Student: The target is a DUF1579 domain-containing protein from Bacteroides, and its site is made mostly of strands. The binder is a nanobody, and numbering runs sequentially along each chain, without an antibody scheme.

Target: MKNLFLSTMIILSMLLGTSEMRAQTTEAQLNQVELLKQYFGTWKSDYKDTTYVFVMTAYGKGMQVNFKASTKGKVIWQCKQVWGYDKESDKILGMLLNRASSSTSFYVSWFISKNVNETIEYVVRNDGKLEKTNSQWKEDFKSRDMFIQSHMINNKTVSMRTFMRVK

Starting binder: QVQLQESGGGLVQPGGSLRLSCTASESISSLLYIGWYRQISGKERELVARIYTIDGDTDYSDSVKGRFTITRDNTKNTVYLQMNSLKRGDTAVYYCNALKMISFSIIEIWGQGTQVTVSS

Modelled complex:
């Protein structure tokens, strides 16, 4: 009489269960609300004679952002953004209002790993429906004090910028 | 996405004039600034002139002040560089240049360039 077959089935069942638990554990590490906190603070990037400053502050489970771009001490661009966590999609939804124009941008953002956030853009069509554009952004937190922002159009990187936290 | 198309370069005698045009593929009022750089052979690109779109203020390099004038036509999405009293030292490739803000990024846009040659 061999009980070896019964033991083998129990071991195999345990291995299958551990595989599913590991996948679930990996997904649970991507808490979007917690990961969003990496943005909080003031961030600076310089490009030629232009200085680009974000002030990102908590608001509920989301954040609000103030932007300025300045050239030779002159503010040449300002905008405000609001970003909110949406439980149903598990995404961070954003809207951007600039001071100088009537255009409004809508965004969907989420962390794809502990250090990397992706953002896609939507526009409103004439029929009132949302349409995804060809733009996307990636922000890669290299440390607590540094992220690299990439802009892609049709999956091709068209710009990269390094942002440093201001102490 | 934003494309810049230059025209108006060419050959001119010292003391002559040229007018460069740059047409953007979208409204220039959506840009942070639009203007012109030039590259003199063997040198790095240098600012010539630009217009800040928020208020229409202008910025000129010292070497062209009083000789060059930048203007815009928002209805044609076009900026112009009127170049007067041209000198041999103005010989360069002239590039249209703009900055655009998208979300958290600044995107720099360049035209293909147009040759200006000032020779006797």
């Amino acid at each position: 009489m061999k009980n070896l077959f019964l033991s083998t089935m129990i071991i195999l069942s345990m291995l299958l269960g551990t595989s599913e638990m590991r996948a679930q554990t990996t997904e649970a590490q991507l808490n979007q609300v917690e990961l969003l906190k990496q943005y909080f603070g003031t961030w600076k990037s310089d490009y030629k004679d232009t200085t680009y400053v974000f002030v990102m502050t908590a608001y509920g489970k989301g954040m609000q952002v103030n932007f300025k771009a300045s050239t030779k001490g002159k503010v040449i661009w300002q905008c405000k953004q609001v970003w909110g966590y949406d439980k149903e999609s598990d995404k961070i939804l954003g809207m951007l209002l600039n001071r100088a124009s009537s255009s409004t941008s809508f965004y969907v953002s989420w962390f794809i790993s502990k250090n990397v956030n992706e953002t896609i853009e939507y526009v409103v069509r004439n029929d009132g429906k949302l349409e995804k554009t060809n733009s996307q952004w990636k922000e890669d937190f290299k440390s607590r004090d540094m992220f690299i922002q990439s802009h892609m159009i049709n999956n091709k990187t068209v710009s990269m910028r390094t942002f440093m936290r201001v102490k | 996405q934003v494309q810049l198309q230059e025209s108006g370069g060419g050959l001119v005698q010292p003391g002559g004039s040229l007018r460069l045009s740059c047409t953007a593929s979208e409204s220039i009022s959506s840009l942070l600034y639009i203007g012109w750089y030039r590259q003199i052979s063997g040198k790095e690109r240098e600012l010539v002139a630009r217009i800040y779109t928020i208020d229409g203020d202008t910025d000129y390099s010292d070497s062209v002040k009083g000789r060059f004038t930048i203007t815009r036509d928002n209805t044609k999405n076009t900026v112009y560089l009127q170049m007067n009293s041209l000198k041999r030292g103005d010989t360069a490739v002239y590039y249209c240049n703009a900055l655009k803000m998208i979300s958290f990024s600044i995107i720099e846009i360049w035209g293909q360039g147009t040759q200006v040659t000032v020779s006797s």

How do they meet?

Tutor: Every structure and change in binding here is a computational prediction, not an observation. The binder's CDR3 loop lies against an aromatic-rich surface that includes target F67, W77, W83 and W137. CDR1 touches target I76 and W77, while CDR2 faces the target's charged D49, K72 and K74. Both chains have a Y52, so keep them apart.

Student: What does I102V in CDR3 do?

Tutor: The calculation rates it about level with the start. Isoleucine and valine both rest against target W137 and H151, so the extra methyl group seems dispensable. The starting design stays.

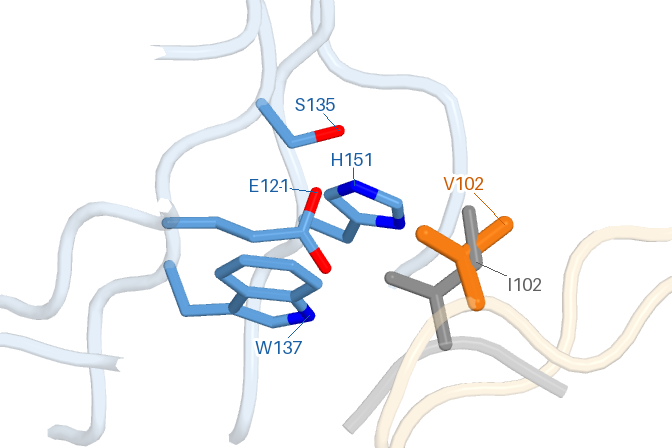
I102V near target W137 and H151, with the old side chain gray, the new one orange and target residues blue. Here and below, any dashes link polar atoms that lie close in one sampled model; the text goes by what most predictions agree on, which may be fewer bonds.

Student: And S103G, next door?

Tutor: It is favored by the calculation and becomes the best design so far. Serine sits against target Y107 and W137, whereas glycine only grazes those two, L96 and E121. Binder Y52 also gains contact with target K74. Removing the side chain may relieve crowding or let the backbone settle differently.

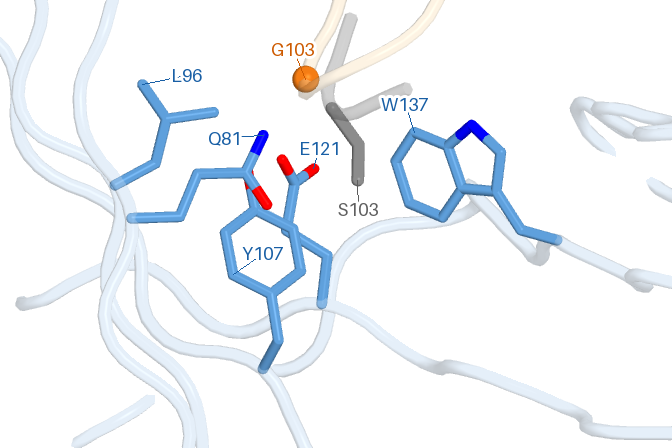
S103G with target L96, Y107, E121 and W137.

Student: Keeping G103, what about R50W in CDR2?

Tutor: The calculation disfavors it. Arginine forms a salt bridge with target D49, despite lying near the like charge of target K72. Tryptophan finds no lasting partner. Binder Y52 also loses target T71, and binder D59 loses its salt bridge to K72.

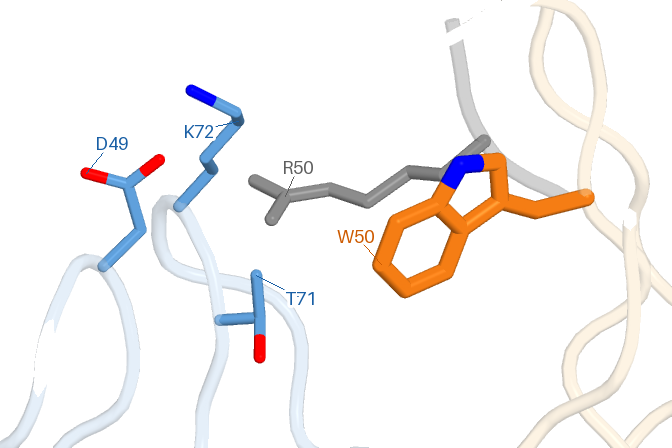
R50W with target D49, T71 and K72.

Student: How does R50Y compare with the best design so far?

Tutor: It is disfavored too. Tyrosine likewise gives up target D49 without making a stable contact. Both aromatic replacements suggest that the salt bridge is worth more than any repulsion from target K72 costs, and R50 stays.

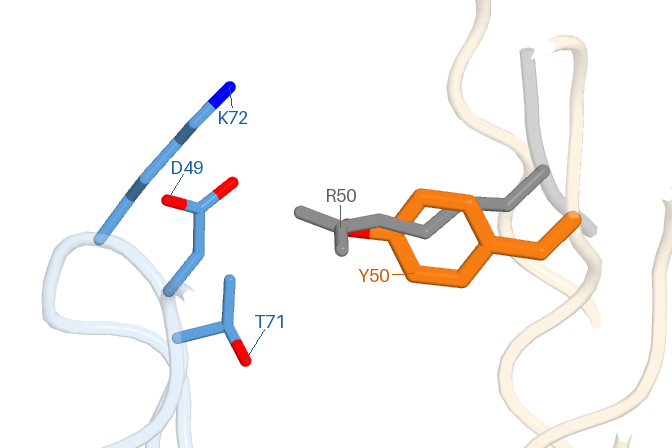
R50Y beside target D49, T71 and K72.

Student: What happens with D57S in the same loop?

Tutor: The prediction hardly moves, so the edit is not kept. Aspartate lies against target K74 and pairs with its charge, while serine offers a hydrogen bond. That may suffice because binder D55 also forms a salt bridge with this lysine.

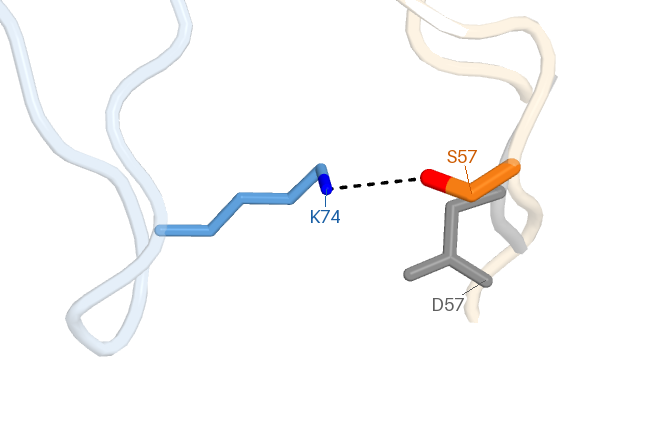
D57S beside target K74.

Student: And Y33I, over in CDR1?

Tutor: This edit is favored and carried forward. Tyrosine touches target I76, while isoleucine reaches both I76 and T71. A compact, branched side chain may fit their nonpolar surfaces better. Meanwhile binder D59 loses both its salt bridge to target K72 and its closeness to the like charge of target D49.

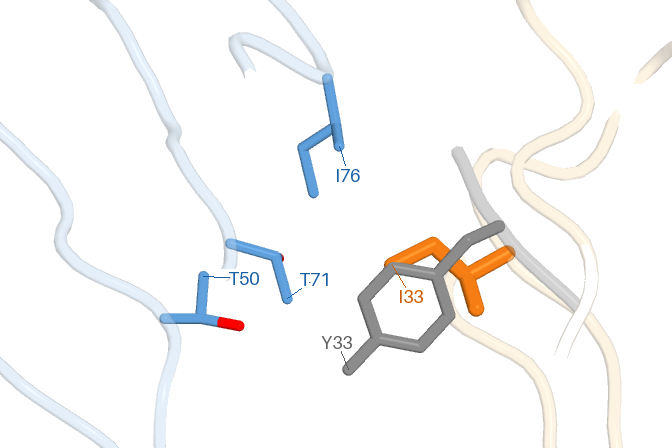
Y33I with target T50, T71 and I76.

Student: With I33 and G103 in place, what does D59Y in CDR2 do?

Tutor: It is disfavored by the calculation. Aspartate now only brushes target K72, whereas tyrosine leans on it, and binder R50 is no longer close to that lysine's charge. These changes look harmless or helpful, so the contacts do not explain the result.

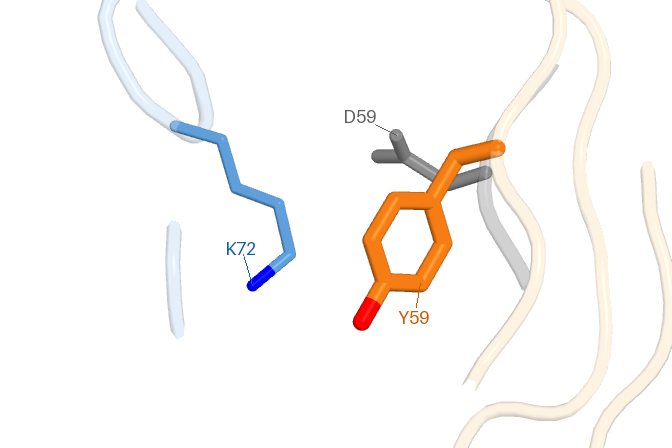
D59Y beside target K72.

Student: Suppose R50Y is combined with M101Y and I106T in CDR3?

Tutor: That design is strongly disfavored. The salt bridge to target D49 disappears again. Y101 keeps methionine's contacts with target F67 and W77. T106 stays against target Y52, adding a hydrogen bond to it and backbone hydrogen bonds to target S159 and R161. R50Y probably contributes, given its earlier result, but the three effects cannot be separated.

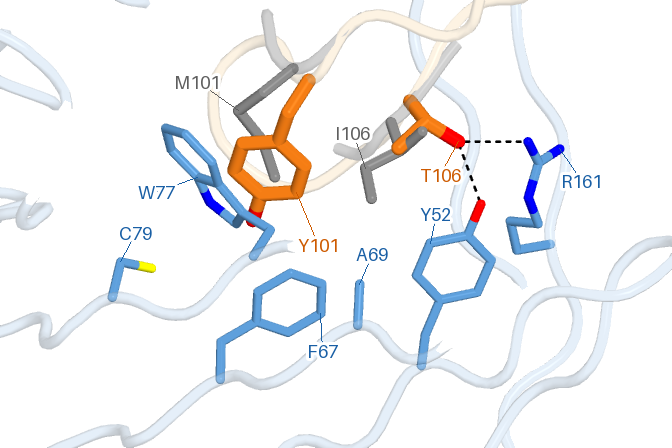
I106T and M101Y with target Y52, F67, W77 and R161.

Student: What about Y52T in the binder's CDR2?

Tutor: The calculation disfavors it. Tyrosine spreads across target T71, K74 and I76, but threonine scarcely reaches the latter two. Binder R50 gains a hydrogen bond to T71, and binder D59 regains its salt bridge to target K72, yet these apparently cannot replace the ring's broad contact.

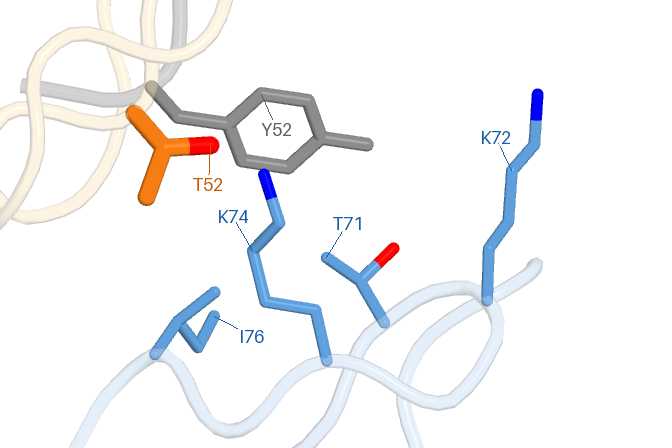
Binder Y52T with target T71, K74 and I76.

Student: How do binder Y52L, G103P and E108Q fare together?

Tutor: They are heavily disfavored, and the binder cannot be placed reliably, so its new contacts are unknown. The edits remove the CDR2 ring, stiffen CDR3, and neutralize a CDR3 glutamate that pairs with target K48 and hydrogen-bonds to target Y47. Any of these could matter.

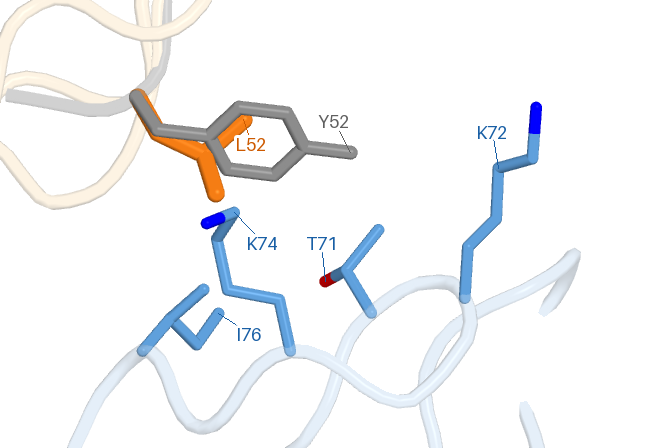
Binder Y52L laid onto the earlier design's pose, with target T71, K74 and I76.

Student: And I33T with Y52L and G103R?

Tutor: The calculation strongly disfavors this combination too, again leaving the binding position uncertain. Both I33 and binder Y52 normally touch target T71 and I76, and arginine might crowd the space glycine leaves by target Y107 and W137. Y52L is shared with the previous design, but neither isolates it.

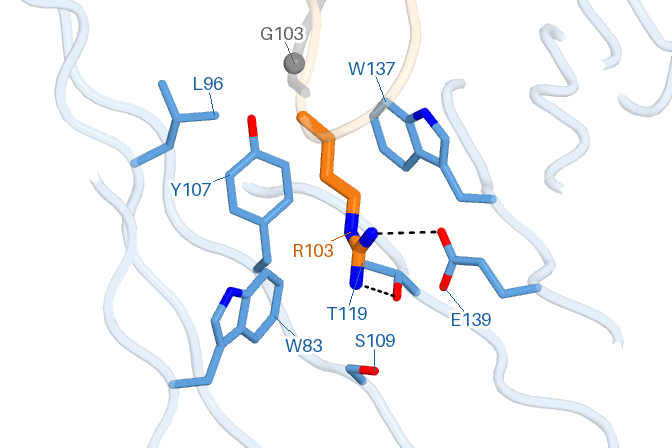
G103R with target W83, L96, Y107, W137 and E139.

Student: What about L32V in CDR1, with F104T and S105T in CDR3?

Tutor: The set is disfavored. V32 keeps target W77 but loses I76. Phenylalanine at 104 nestles among target W83, Y107, T119 and W137, while threonine instead touches F54 and F67 and hydrogen-bonds to Q149. T105 retains the hydrogen bond to target W137, but the one to H151 becomes a simple contact. Lost bulk is a plausible cause, though no single edit can be blamed.

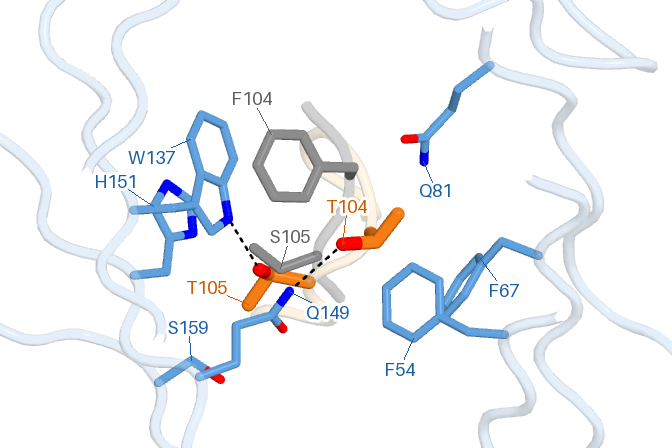
F104T and S105T with target F54, F67, W137, Q149 and H151.

Student: What does L32R do alone?

Tutor: It makes little difference to the calculation, so leucine stays. Arginine lies against the same target I76 and W77, and binder F104 picks up target L96. The hydrocarbon stretch of arginine can probably stand in for leucine here.

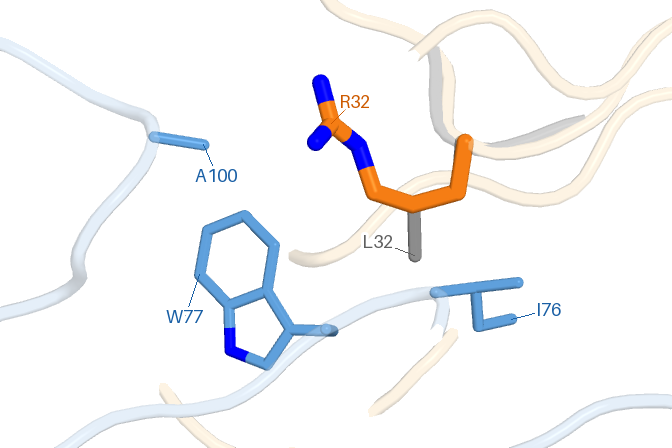
L32R with target I76 and W77.

Student: And F104R?

Tutor: The calculation favors it, making this the best design so far. Arginine preserves phenylalanine's contacts with target W83, Y107 and W137 and, though it loses T119, adds a salt bridge to target E139. Its long chain and flat, charged tip seem suited to an aromatic pocket with an acid within reach.

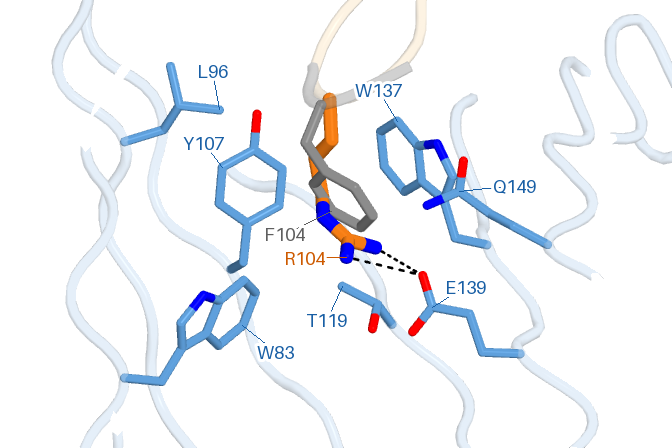
F104R with target W83, Y107, W137 and E139.

Student: Building on R104, what about L31F and I33T in CDR1, plus M101S?

Tutor: Together they are favored, and all three are kept. Position 31 has no persistent target contact before or after. T33 holds target I76 but lets go of T71. S101 stays against target W77 and adds a hydrogen bond to it, while binder I106 gains contact with W77 and a backbone hydrogen bond to target R161. The smaller serine may let CDR3 sit closer, but the credit belongs to the set.

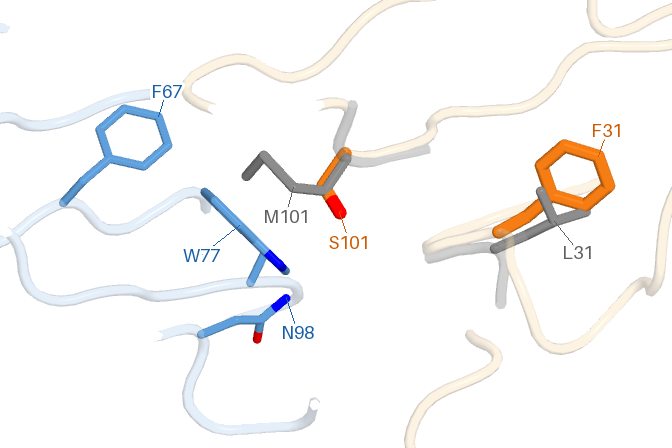
M101S and L31F with target F67, W77 and N98.

Student: How does that design respond to binder Y52D?

Tutor: The edit is strongly disfavored. Aspartate forms a salt bridge with target K74 but gives up the ring's packing across T71, K74 and I76. Binder L32 also loses I76, although new contacts appear elsewhere, including a hydrogen bond from framework Y37 to target D49. As with threonine, added polar contacts seem a poor trade for covering this patch.

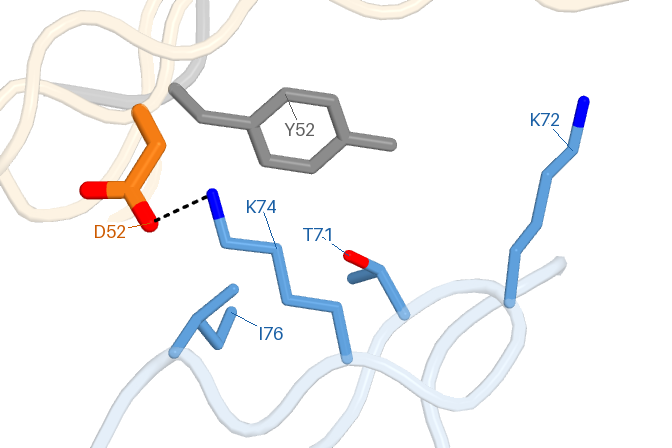
Binder Y52D with target T71, K74 and I76.

Student: What about I106P in CDR3?

Tutor: It is disfavored by the calculation. Proline retains isoleucine's contacts with target Y52, F67 and W77, and the backbone hydrogen bond to R161. The losses lie elsewhere: binder L32 and T33 leave target I76, and binder S101 loses its hydrogen bond to W77. Proline's constrained backbone may shift how the loops sit.

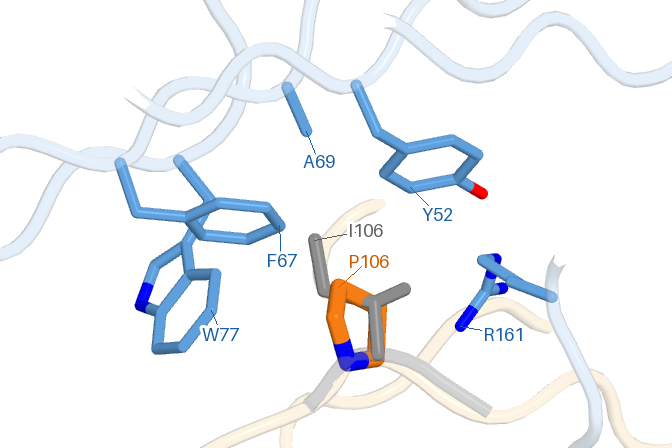
I106P with target Y52, F67, W77 and R161.

Student: Which design comes out best overall?

Tutor: The one carrying L31F, Y33T, M101S, S103G and F104R, with position 33 reached by way of isoleucine. It is strongly favored over the start, and its interface is predicted with confidence.

Final binder: QVQLQESGGGLVQPGGSLRLSCTASESISSFLTIGWYRQISGKERELVARIYTIDGDTDYSDSVKGRFTITRDNTKNTVYLQMNSLKRGDTAVYYCNALKSIGRSIIEIWGQGTQVTVSS

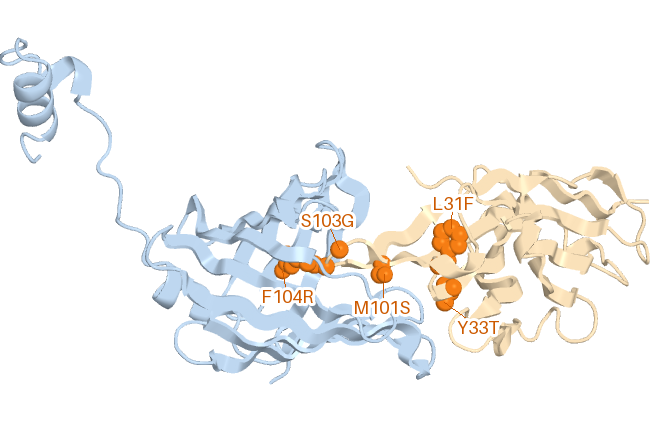
The whole final complex, with the target pale blue, the binder pale orange and side chains that differ from the start as orange spheres.

Student: So what does this target want from a binder?

Tutor: In CDR3, the predictions favor arginine at 104, lying among the target's aromatics and reaching E139, beside glycine at 103. Binder S105 hydrogen-bonds to target W137 and H151, I106 supplies nonpolar contact with target Y52, F67 and W77, and binder E108 pairs with target K48. Position 102 accepts isoleucine or valine.

In CDR2, they favor tyrosine at 52 across target T71, K74 and I76, and arginine at 50 opposite target D49. Binder D55 and D57 meet target K74, though serine serves about as well at 57. In CDR1, leucine or arginine at 32 spans target I76 and W77, with a compact, branched residue at 33. Binder F31, T33 and S101 are supported only as a group.

The predictions argue against aromatics at binder position 50, short polar residues at 52, tyrosine at 59 and proline at 106. They favor a new salt bridge that preserves most of the existing packing, as at 104, and disfavor one that sacrifices it, as at 52.